Nanobody variants against a gammaproteobacterial lipoprotein signal peptidase

A glutamate on a helix of the target, a lipoprotein signal peptidase from Gammaproteobacteria, faces an aspartate of the starting nanobody, an unusual meeting of like charges. The rest of the site mixes acidic side chains with hydrophobic patches. All structures and binding changes here come from computed models of each variant, and none is measured.

Target sequence: MCISPKVHNDEVEAVVKLWIDKVIIGLNFCPFAKKEIQRNTVRYAIYASTHVNDALSQFIEELAILDQQQDIQTTLLVFSNGFSDFEEYLDMLGLANSLMEQGGYGGIYQVASFHPDYCFDGEAQNDPANYTNRSPYPILHILRESSIEDALKRYPEPESIPKNNIAKARKLGSSFLKALLK

Starting nanobody: QVQLVESGGGLVQAGGSLRLSCAVSGRRFNVRDFGWFRQAPGKEREFVATIGSSGTYTLYADSVKGRFTISRDTAKNMVFLQMNSLKIEDTALYYCAVAENPPFLIRRFIYAFSYWGQGTQVTVSS

A model of the two together, with the target as the first chain:
């Protein structure tokens, strides 16, 4: 007899969408995210793989999808079962960046990282600033550099975004931010 | 905390060469992008070059293209800037910097870089 049901991709996607709504948009950590969500240009790719080679193969496939489908502005590659260890996630991220650059995609795409245990290098694990990049699942966020350039043209002080996010997270505190992630 | 220590600056005649080095401490060297920036007296810090985490993607300011080469050595945790055909206007304090992975990174912008060295002086004489 099964003791518990397995996690479904629809449930994972719903959790990610709620996180984006409550934290990314709700706390304005990414001032451009609301427009992309309203235009339905975000691809959610949920992947259950736990093996690095499978994750890297899927990452390359997602780059090819972005090349072929210009109506997708950005892709969230979500790992529903794997890479819960942050250092293992960082190793996979490094290999993904290598493949992207060697494949000629440097300057075209870039990856923003999100992870449940995200920790900025040199910061304390309990620093609330880490919550600017803590997500419900490990995520490789694949962005078009052209989309970022276009968005930044409309933003008068883009250099202030990271500082403002860090200051806001530290003011709100870890207990509040953790509760938003539930 | 990550630390970056630049070395290799000095006085050089126009047309000469220098190689700057940046020793990087801490974890995660292999997932980081690095850059070189410079600041001449009375001017704002400006972009010089950036290198991706694998070392195969590089970007240069127009003023240094063809003369400067950025490189990295993962085994030694080192980043380098080979500067050839130096001009008087290359005189500046040169900074090594590392990009942490923030949202919306564009590698030629100074705000993409989170940690900085103290700088090494390059002086080009006639």
């Amino acid at each position: 007899m099964c003791i518990s049901p397995k996690v479904h991709n629809d449930e994972v996607e719903a959790v990610v969408k709620l996180w984006i709504d409550k934290v990314i948009i709700g706390l304005n950590f990414c001032p451009f995210a609301k427009k992309e969500i309203q235009r339905n240009t975000v691809r959610y790719a949920i992947y259950a793989s736990t093996h690095v080679n499978d994750a890297l193969s899927q990452f390359i496939e997602e780059l090819a999808i972005l090349d072929q489908q210009q109506d997708i502005q950005t892709t969230l590659l979500v790992f529903s079962n794997g890479f819960s260890d942050f250092e293992e996630y960082l190793d996979m991220l490094g290999l993904a960046n290598s493949l992207m650059e060697q494949g000629g995609y440097g300057g075209i795409y870039q990856v923003a990282s999100f992870h449940p245990d995200y920790c900025f290098d040199g910061e304390a694990q309990n620093d609330p600033a880490n919550y600017t990049n803590r997500s419900p699942y490990p995520i490789l966020h694949i962005l078009r550099e052209s989309s970022i350039e276009d968005a930044l043209k409309r933003y008068p002080e883009p250099e202030s975004i990271p500082k403002n996010n860090i200051a806001k997270a530290r003011k709100l505190g870890s207990s509040f931010l953790k509760a938003l992630l539930k | 905390q990550v630390q970056l220590v630049e070395s290799g600056g000095g006085l050089v005649q126009a047309g000469g060469s220098l190689r700057l080095s940046c020793a990087v401490s801490g974890r995660r060297f292999n997932v980081r992008d690095f850059g070189w920036f410079r600041q001449a007296p009375g001017k704002e810090r400006e972009f010089v070059a950036t290198i991706g985490s694998s070392g195969t993607y590089t970007l240069y300011a127009d003023s240094v293209k063809g003369r400067f080469t950025i490189s990295r050595d993962t085994a030694k945790n080192m980043v380098f800037l080979q500067m050839n055909s130096l001009k008087i206007e290359d005189t500046a304090l040169y900074y090594c910097a590392v990009a942490e992975n923030p949202p919306f990174l564009i590698r030629r912008f100074i705000y993409a870089f989170s940690y900085w060295g103290q700088g090494t002086q390059v002086t080009v004489s006639s």

Numbering runs sequentially along each chain, without an antibody scheme. The glutamate is target E101. Each variant is built on and compared with the template, the best design so far.

Variant 1. Y to R at position 111, in CDR3, is predicted to be deleterious. Binder Y111 rests against target P158 and E159, whereas the arginine variant yields no reliable pose. Arginine might seem a good partner for glutamate, but a flat ring may suit the neighboring proline better. The template keeps Y111.

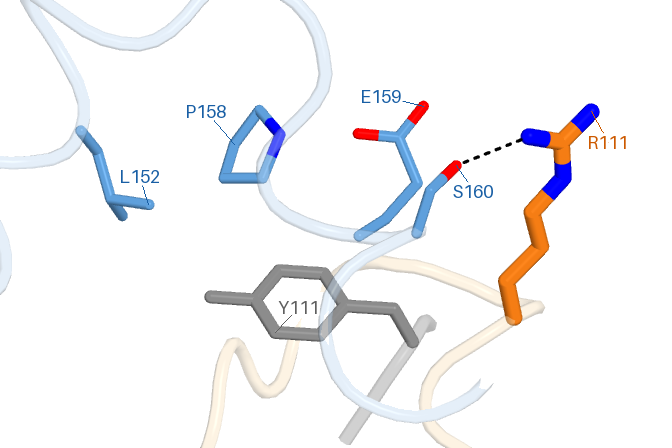
Y to R at position 111 near target L152, P158, E159 and S160, with the old side chain gray, the new one orange and target residues blue. Each close-up shows one of several predicted models, with close polar atoms joined by dashes; the description keeps to bonds found in a majority of the models.

Variant 2. With D to R at position 33, in CDR1, predicted affinity falls sharply. Binder D33 is the aspartate near target E101, so reversing its charge could in principle turn repulsion into attraction. Instead, the model cannot place the nanobody with confidence, which leaves the cause open. The long arginine may simply not fit. D33 stays.

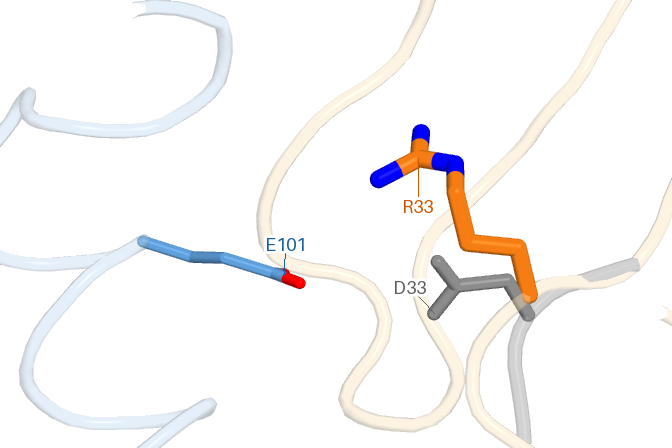
D to R at position 33 beside target E101, with the variant superimposed on the earlier design's pose.

Variant 3. For R to T at position 28, in CDR1, the predicted effect is negative. Binder R28 lies against target L90 and D121 and hydrogen bonds to the backbone of target C119. No dependable pose emerges with threonine, which is probably too short to span this helix and loop. The arginine is retained.

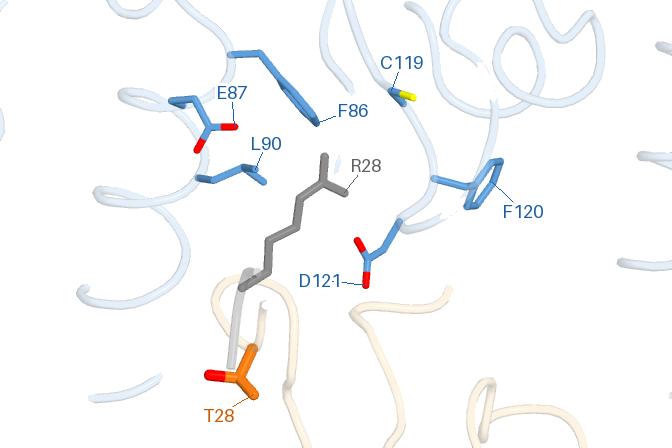
R to T at position 28 with target F86, E87, L90, C119, F120 and D121.

Variant 4. R to K at position 32, in CDR1, is predicted to be beneficial. Like the arginine, the lysine packs against target D121 and forms a salt bridge with it. The new contacts appear elsewhere: binder V2 meets target D121, and binder V31 meets target L93. The slimmer cation may let its neighbors settle closer while preserving the charge pair. This variant becomes the template.

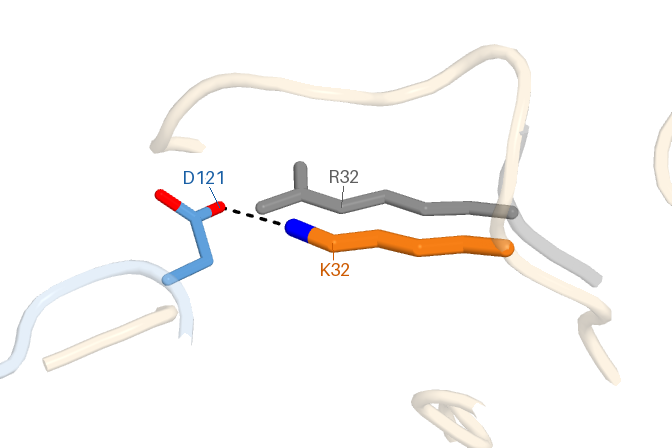
R to K at position 32 beside target D121.

Variant 5. S to P at position 53 and S to I at position 54, both in CDR2, are together predicted to be very damaging. In the template, both serines hydrogen bond to target E101 through their backbones, and binder S54 also uses its hydroxyl while packing on target S98. Binder P53 only grazes target N97 and E101, and I54 keeps just the S98 contact. Lost bonding to the glutamate is a likely cause, though this pair cannot apportion the blame. Neither mutation is kept.

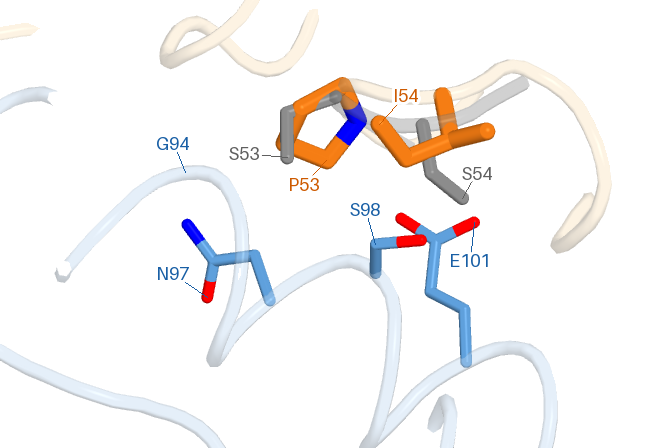
S to P at position 53 and S to I at position 54 with target G94, N97, S98 and E101.

Variant 6. Y to D at position 57, in CDR2, comes with I to T at position 106, in CDR3, and predicted affinity drops steeply. Binder Y57 covers target E101, G106 and G107 and makes a backbone hydrogen bond to E101, while binder I106 touches target I148. The variant has no trustworthy pose. Both mutations remove nonpolar surface, and the aspartate adds negative charge near E101, so either could be responsible. The template stands.

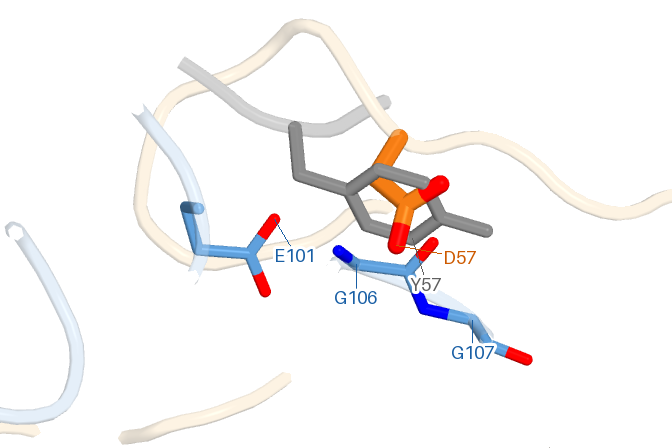
Y to D at position 57 with target E101, G106 and G107.

Variant 7. F to S at position 109, in CDR3, is predicted to be advantageous. Neither side chain touches the target consistently, so direct contacts do not explain the gain. Binder L105 does newly pack against target L152, which suggests that removing the ring lets the loop sit differently. S109 joins K32 in the template.

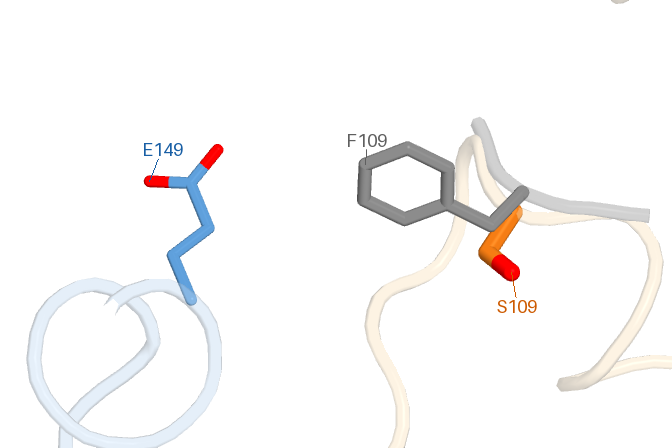
F to S at position 109 near target E149.

Variant 8. With T to Q at position 56, in CDR2, and I to L at position 106, in CDR3, predicted affinity rises. Binder T56 hydrogen bonds to target E101. The glutamine bonds to it through the backbone and also lies against target E101 and Q102. Binder L106 keeps the isoleucine's contacts with target I148 and E149 and extends to E145. Elsewhere, binder N101 gains a hydrogen bond to target Y118. Each new side chain covers more of a helix, but their contributions cannot be separated. Both are carried forward.

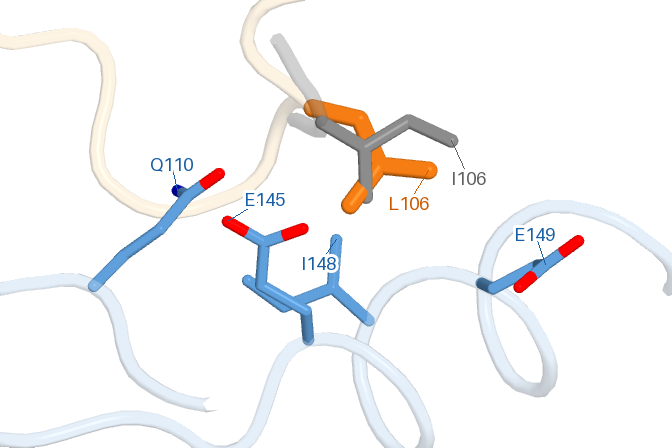
I to L at position 106 with target Q110, E145, I148 and E149.

Variant 9. N to R at position 101, in CDR3, has a negative predicted effect. Binder N101 nestles against target A112, S113 and Y118, hydrogen bonding to the backbone and side chain of S113 and to Y118. Arginine reaches instead to target F120 and I166 and forms a salt bridge with E123. That charge pair apparently does not repay the loss of the compact amide's bonds. The asparagine remains.

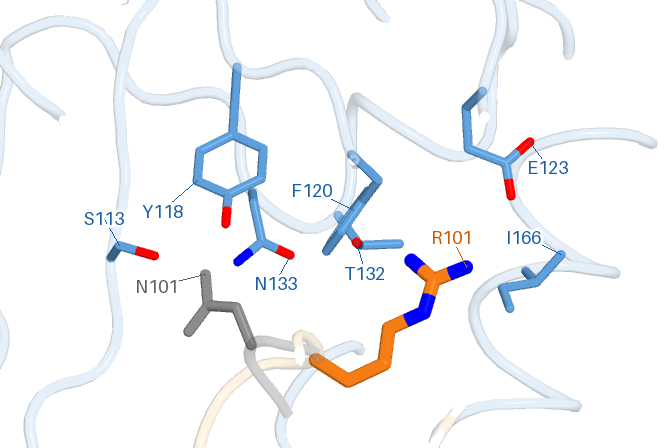
N to R at position 101 with target S113, Y118, F120, E123, T132, N133 and I166.

Variant 10. S to P at position 53, now alone, is predicted to be strongly deleterious. Proline packs on target N97 but has no backbone NH to donate to target E101, and the serine's bond disappears. Binder Q56 also loses its backbone bond to E101, and binder K32 and N101 each give up contact. The disturbance seems to spread beyond CDR2, and this mutation alone could account for a loss like that of variant 5. S53 is kept.

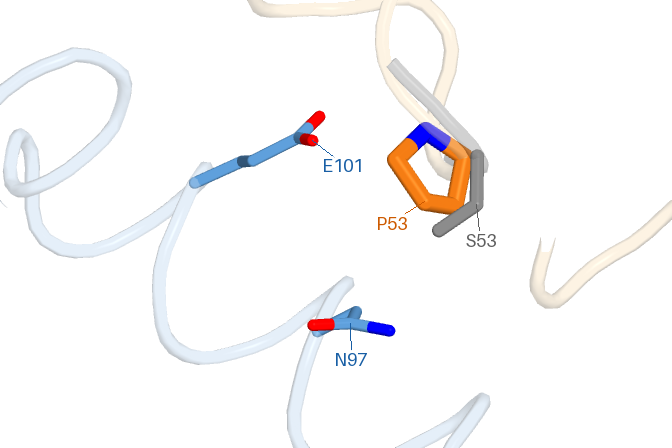
S to P at position 53 with target N97 and E101.

Variant 11. V to T at position 31, in CDR1, brings a large fall in predicted affinity. Binder V31 packs against target L90 and L93, whereas threonine merely brushes L90 and G94. Binder R28 trades contacts with target C119 and D121 for bonds to E87 and D91, and binder Y57 loses its backbone bond to target E101. Valine and threonine are similar in shape, so the hydroxyl is probably a poor match for the leucines. The template is unchanged.

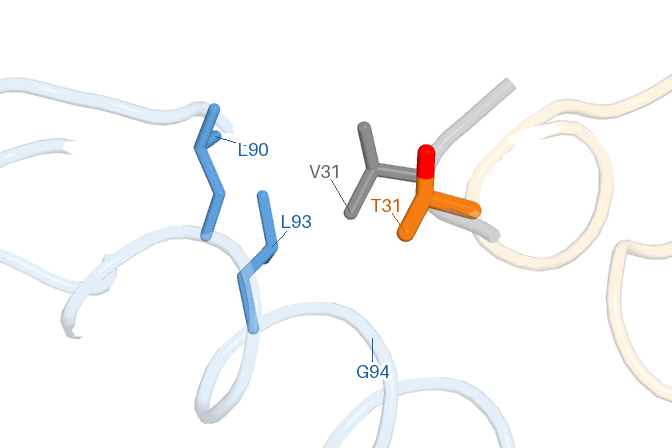
V to T at position 31 with target L90, L93 and G94.

Variant 12. For S to I at position 54 by itself, the predicted effect is strongly negative. The serine's packing on target S98 and its bonds to E101 vanish, and isoleucine finds no stable contact in their place. Binder Q56 also comes away from target Q102. A small hydrogen bond donor appears to suit this spot better than a branched hydrocarbon. S54 stays.

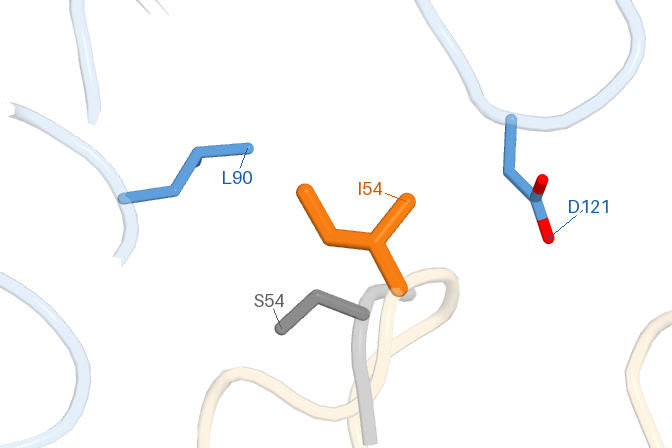
S to I at position 54, with the old binder superimposed on the new pose and target L90 and D121 drawn.

Variant 13. Combining S to I at position 54 with N to R at position 101 is predicted to be highly damaging. The pose shifts. Binder I54 packs on target S98, E101 and Q102 and keeps the backbone bond to E101, but cannot replace the hydroxyl's bond. Binder R101 only skims target S113, Y118, F120 and N133, and binder V2 and R28 lose their hold on target D121. Each mutation is unfavorable alone in the predictions, and pairing them brings no rescue. Both are discarded.

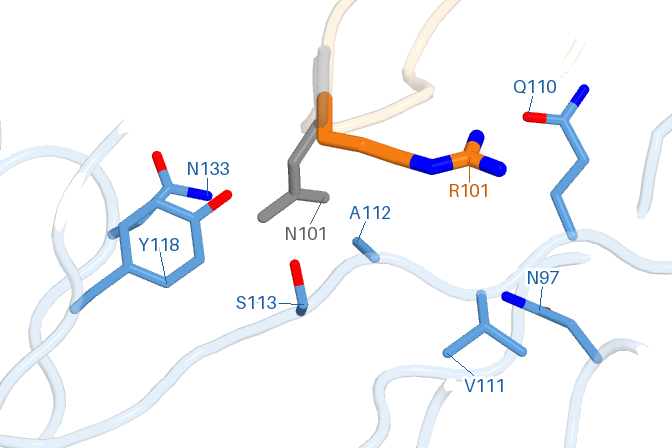
N to R at position 101 with target N97, Q110, V111, A112, S113, Y118 and N133.

Variant 14. When S to I at position 54 is paired with Y to F at position 57, predicted affinity falls a long way. Binder F57 reproduces the tyrosine's contacts with target E101, G106 and G107. Binder I54 lies against target S98, E101 and Q102 without hydrogen bonding. Isoleucine is the likelier culprit, given variant 12, although the phenylalanine's own effect is unknown. Neither enters the template.

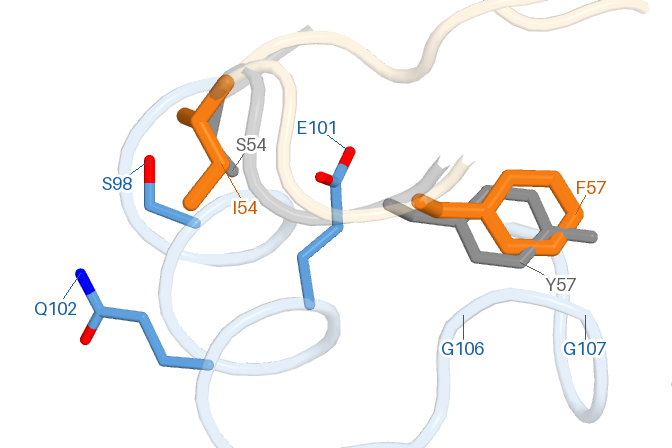
S to I at position 54 and Y to F at position 57 with target S98, E101, Q102, G106 and G107.

Variant 15. A to R at position 99 and P to S at position 102, both in CDR3, are jointly predicted to be deleterious. Neither original residue holds a steady contact. Both replacements lightly touch target Q110, and the serine also grazes target P162. Binder Q1 and R107 gain contacts, but binder V31 leaves target L93 and binder L105 leaves target L152. Added bulk or a looser loop may disturb this hydrophobic packing. The template keeps A99 and P102.

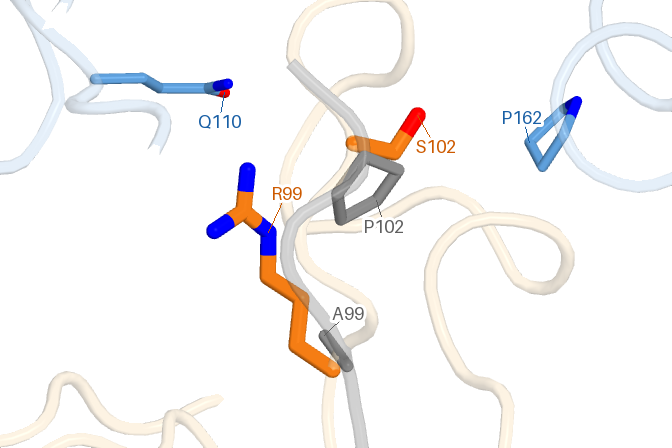
A to R at position 99 and P to S at position 102 with target Q110 and P162.

The best design overall is variant 8, carrying K32, Q56, L106 and S109. Its predicted binding is much better than that of the start, and its modelled interface is moderately confident.

Final nanobody: QVQLVESGGGLVQAGGSLRLSCAVSGRRFNVKDFGWFRQAPGKEREFVATIGSSGQYTLYADSVKGRFTISRDTAKNMVFLQMNSLKIEDTALYYCAVAENPPFLLRRSIYAFSYWGQGTQVTVSS

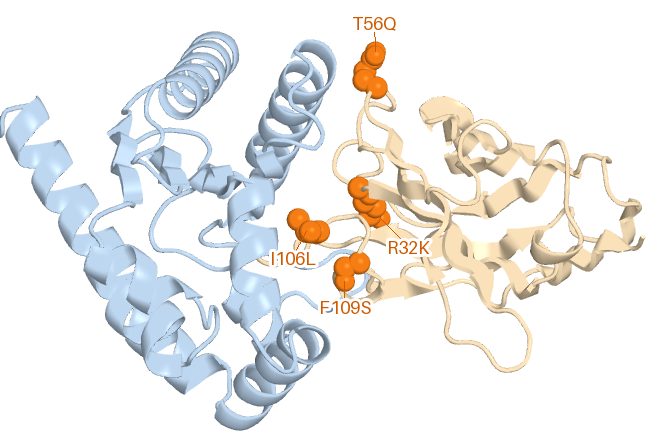
The final complex, with the target pale blue, the binder pale orange and side chains that differ from the start as orange spheres.

The predictions favor a CDR2 that surrounds target E101 with hydrogen bond donors: a free backbone NH at binder position 53, a small hydroxyl at 54, and backbone bonds from Q56 and aromatic Y57. In CDR1, they favor a long arginine at 28, nonpolar valine at 31 against target L90 and L93, and lysine at 32 paired with target D121.

In CDR3, the models prefer a compact amide at 101 for target S113 and Y118, tyrosine at 111, and serine over phenylalanine at 109. Binder L106 covers target I148, though its benefit is seen only alongside Q56. Binder F104 and L105 supply further hydrophobic packing and R108 pairs with target E149, but these positions are untested.

The predictions argue against proline at 53, isoleucine at 54 and threonine at 28 or 31. They also caution against adding arginine merely because the target is acidic, since it lowers predicted affinity at binder positions 33, 101 and 111.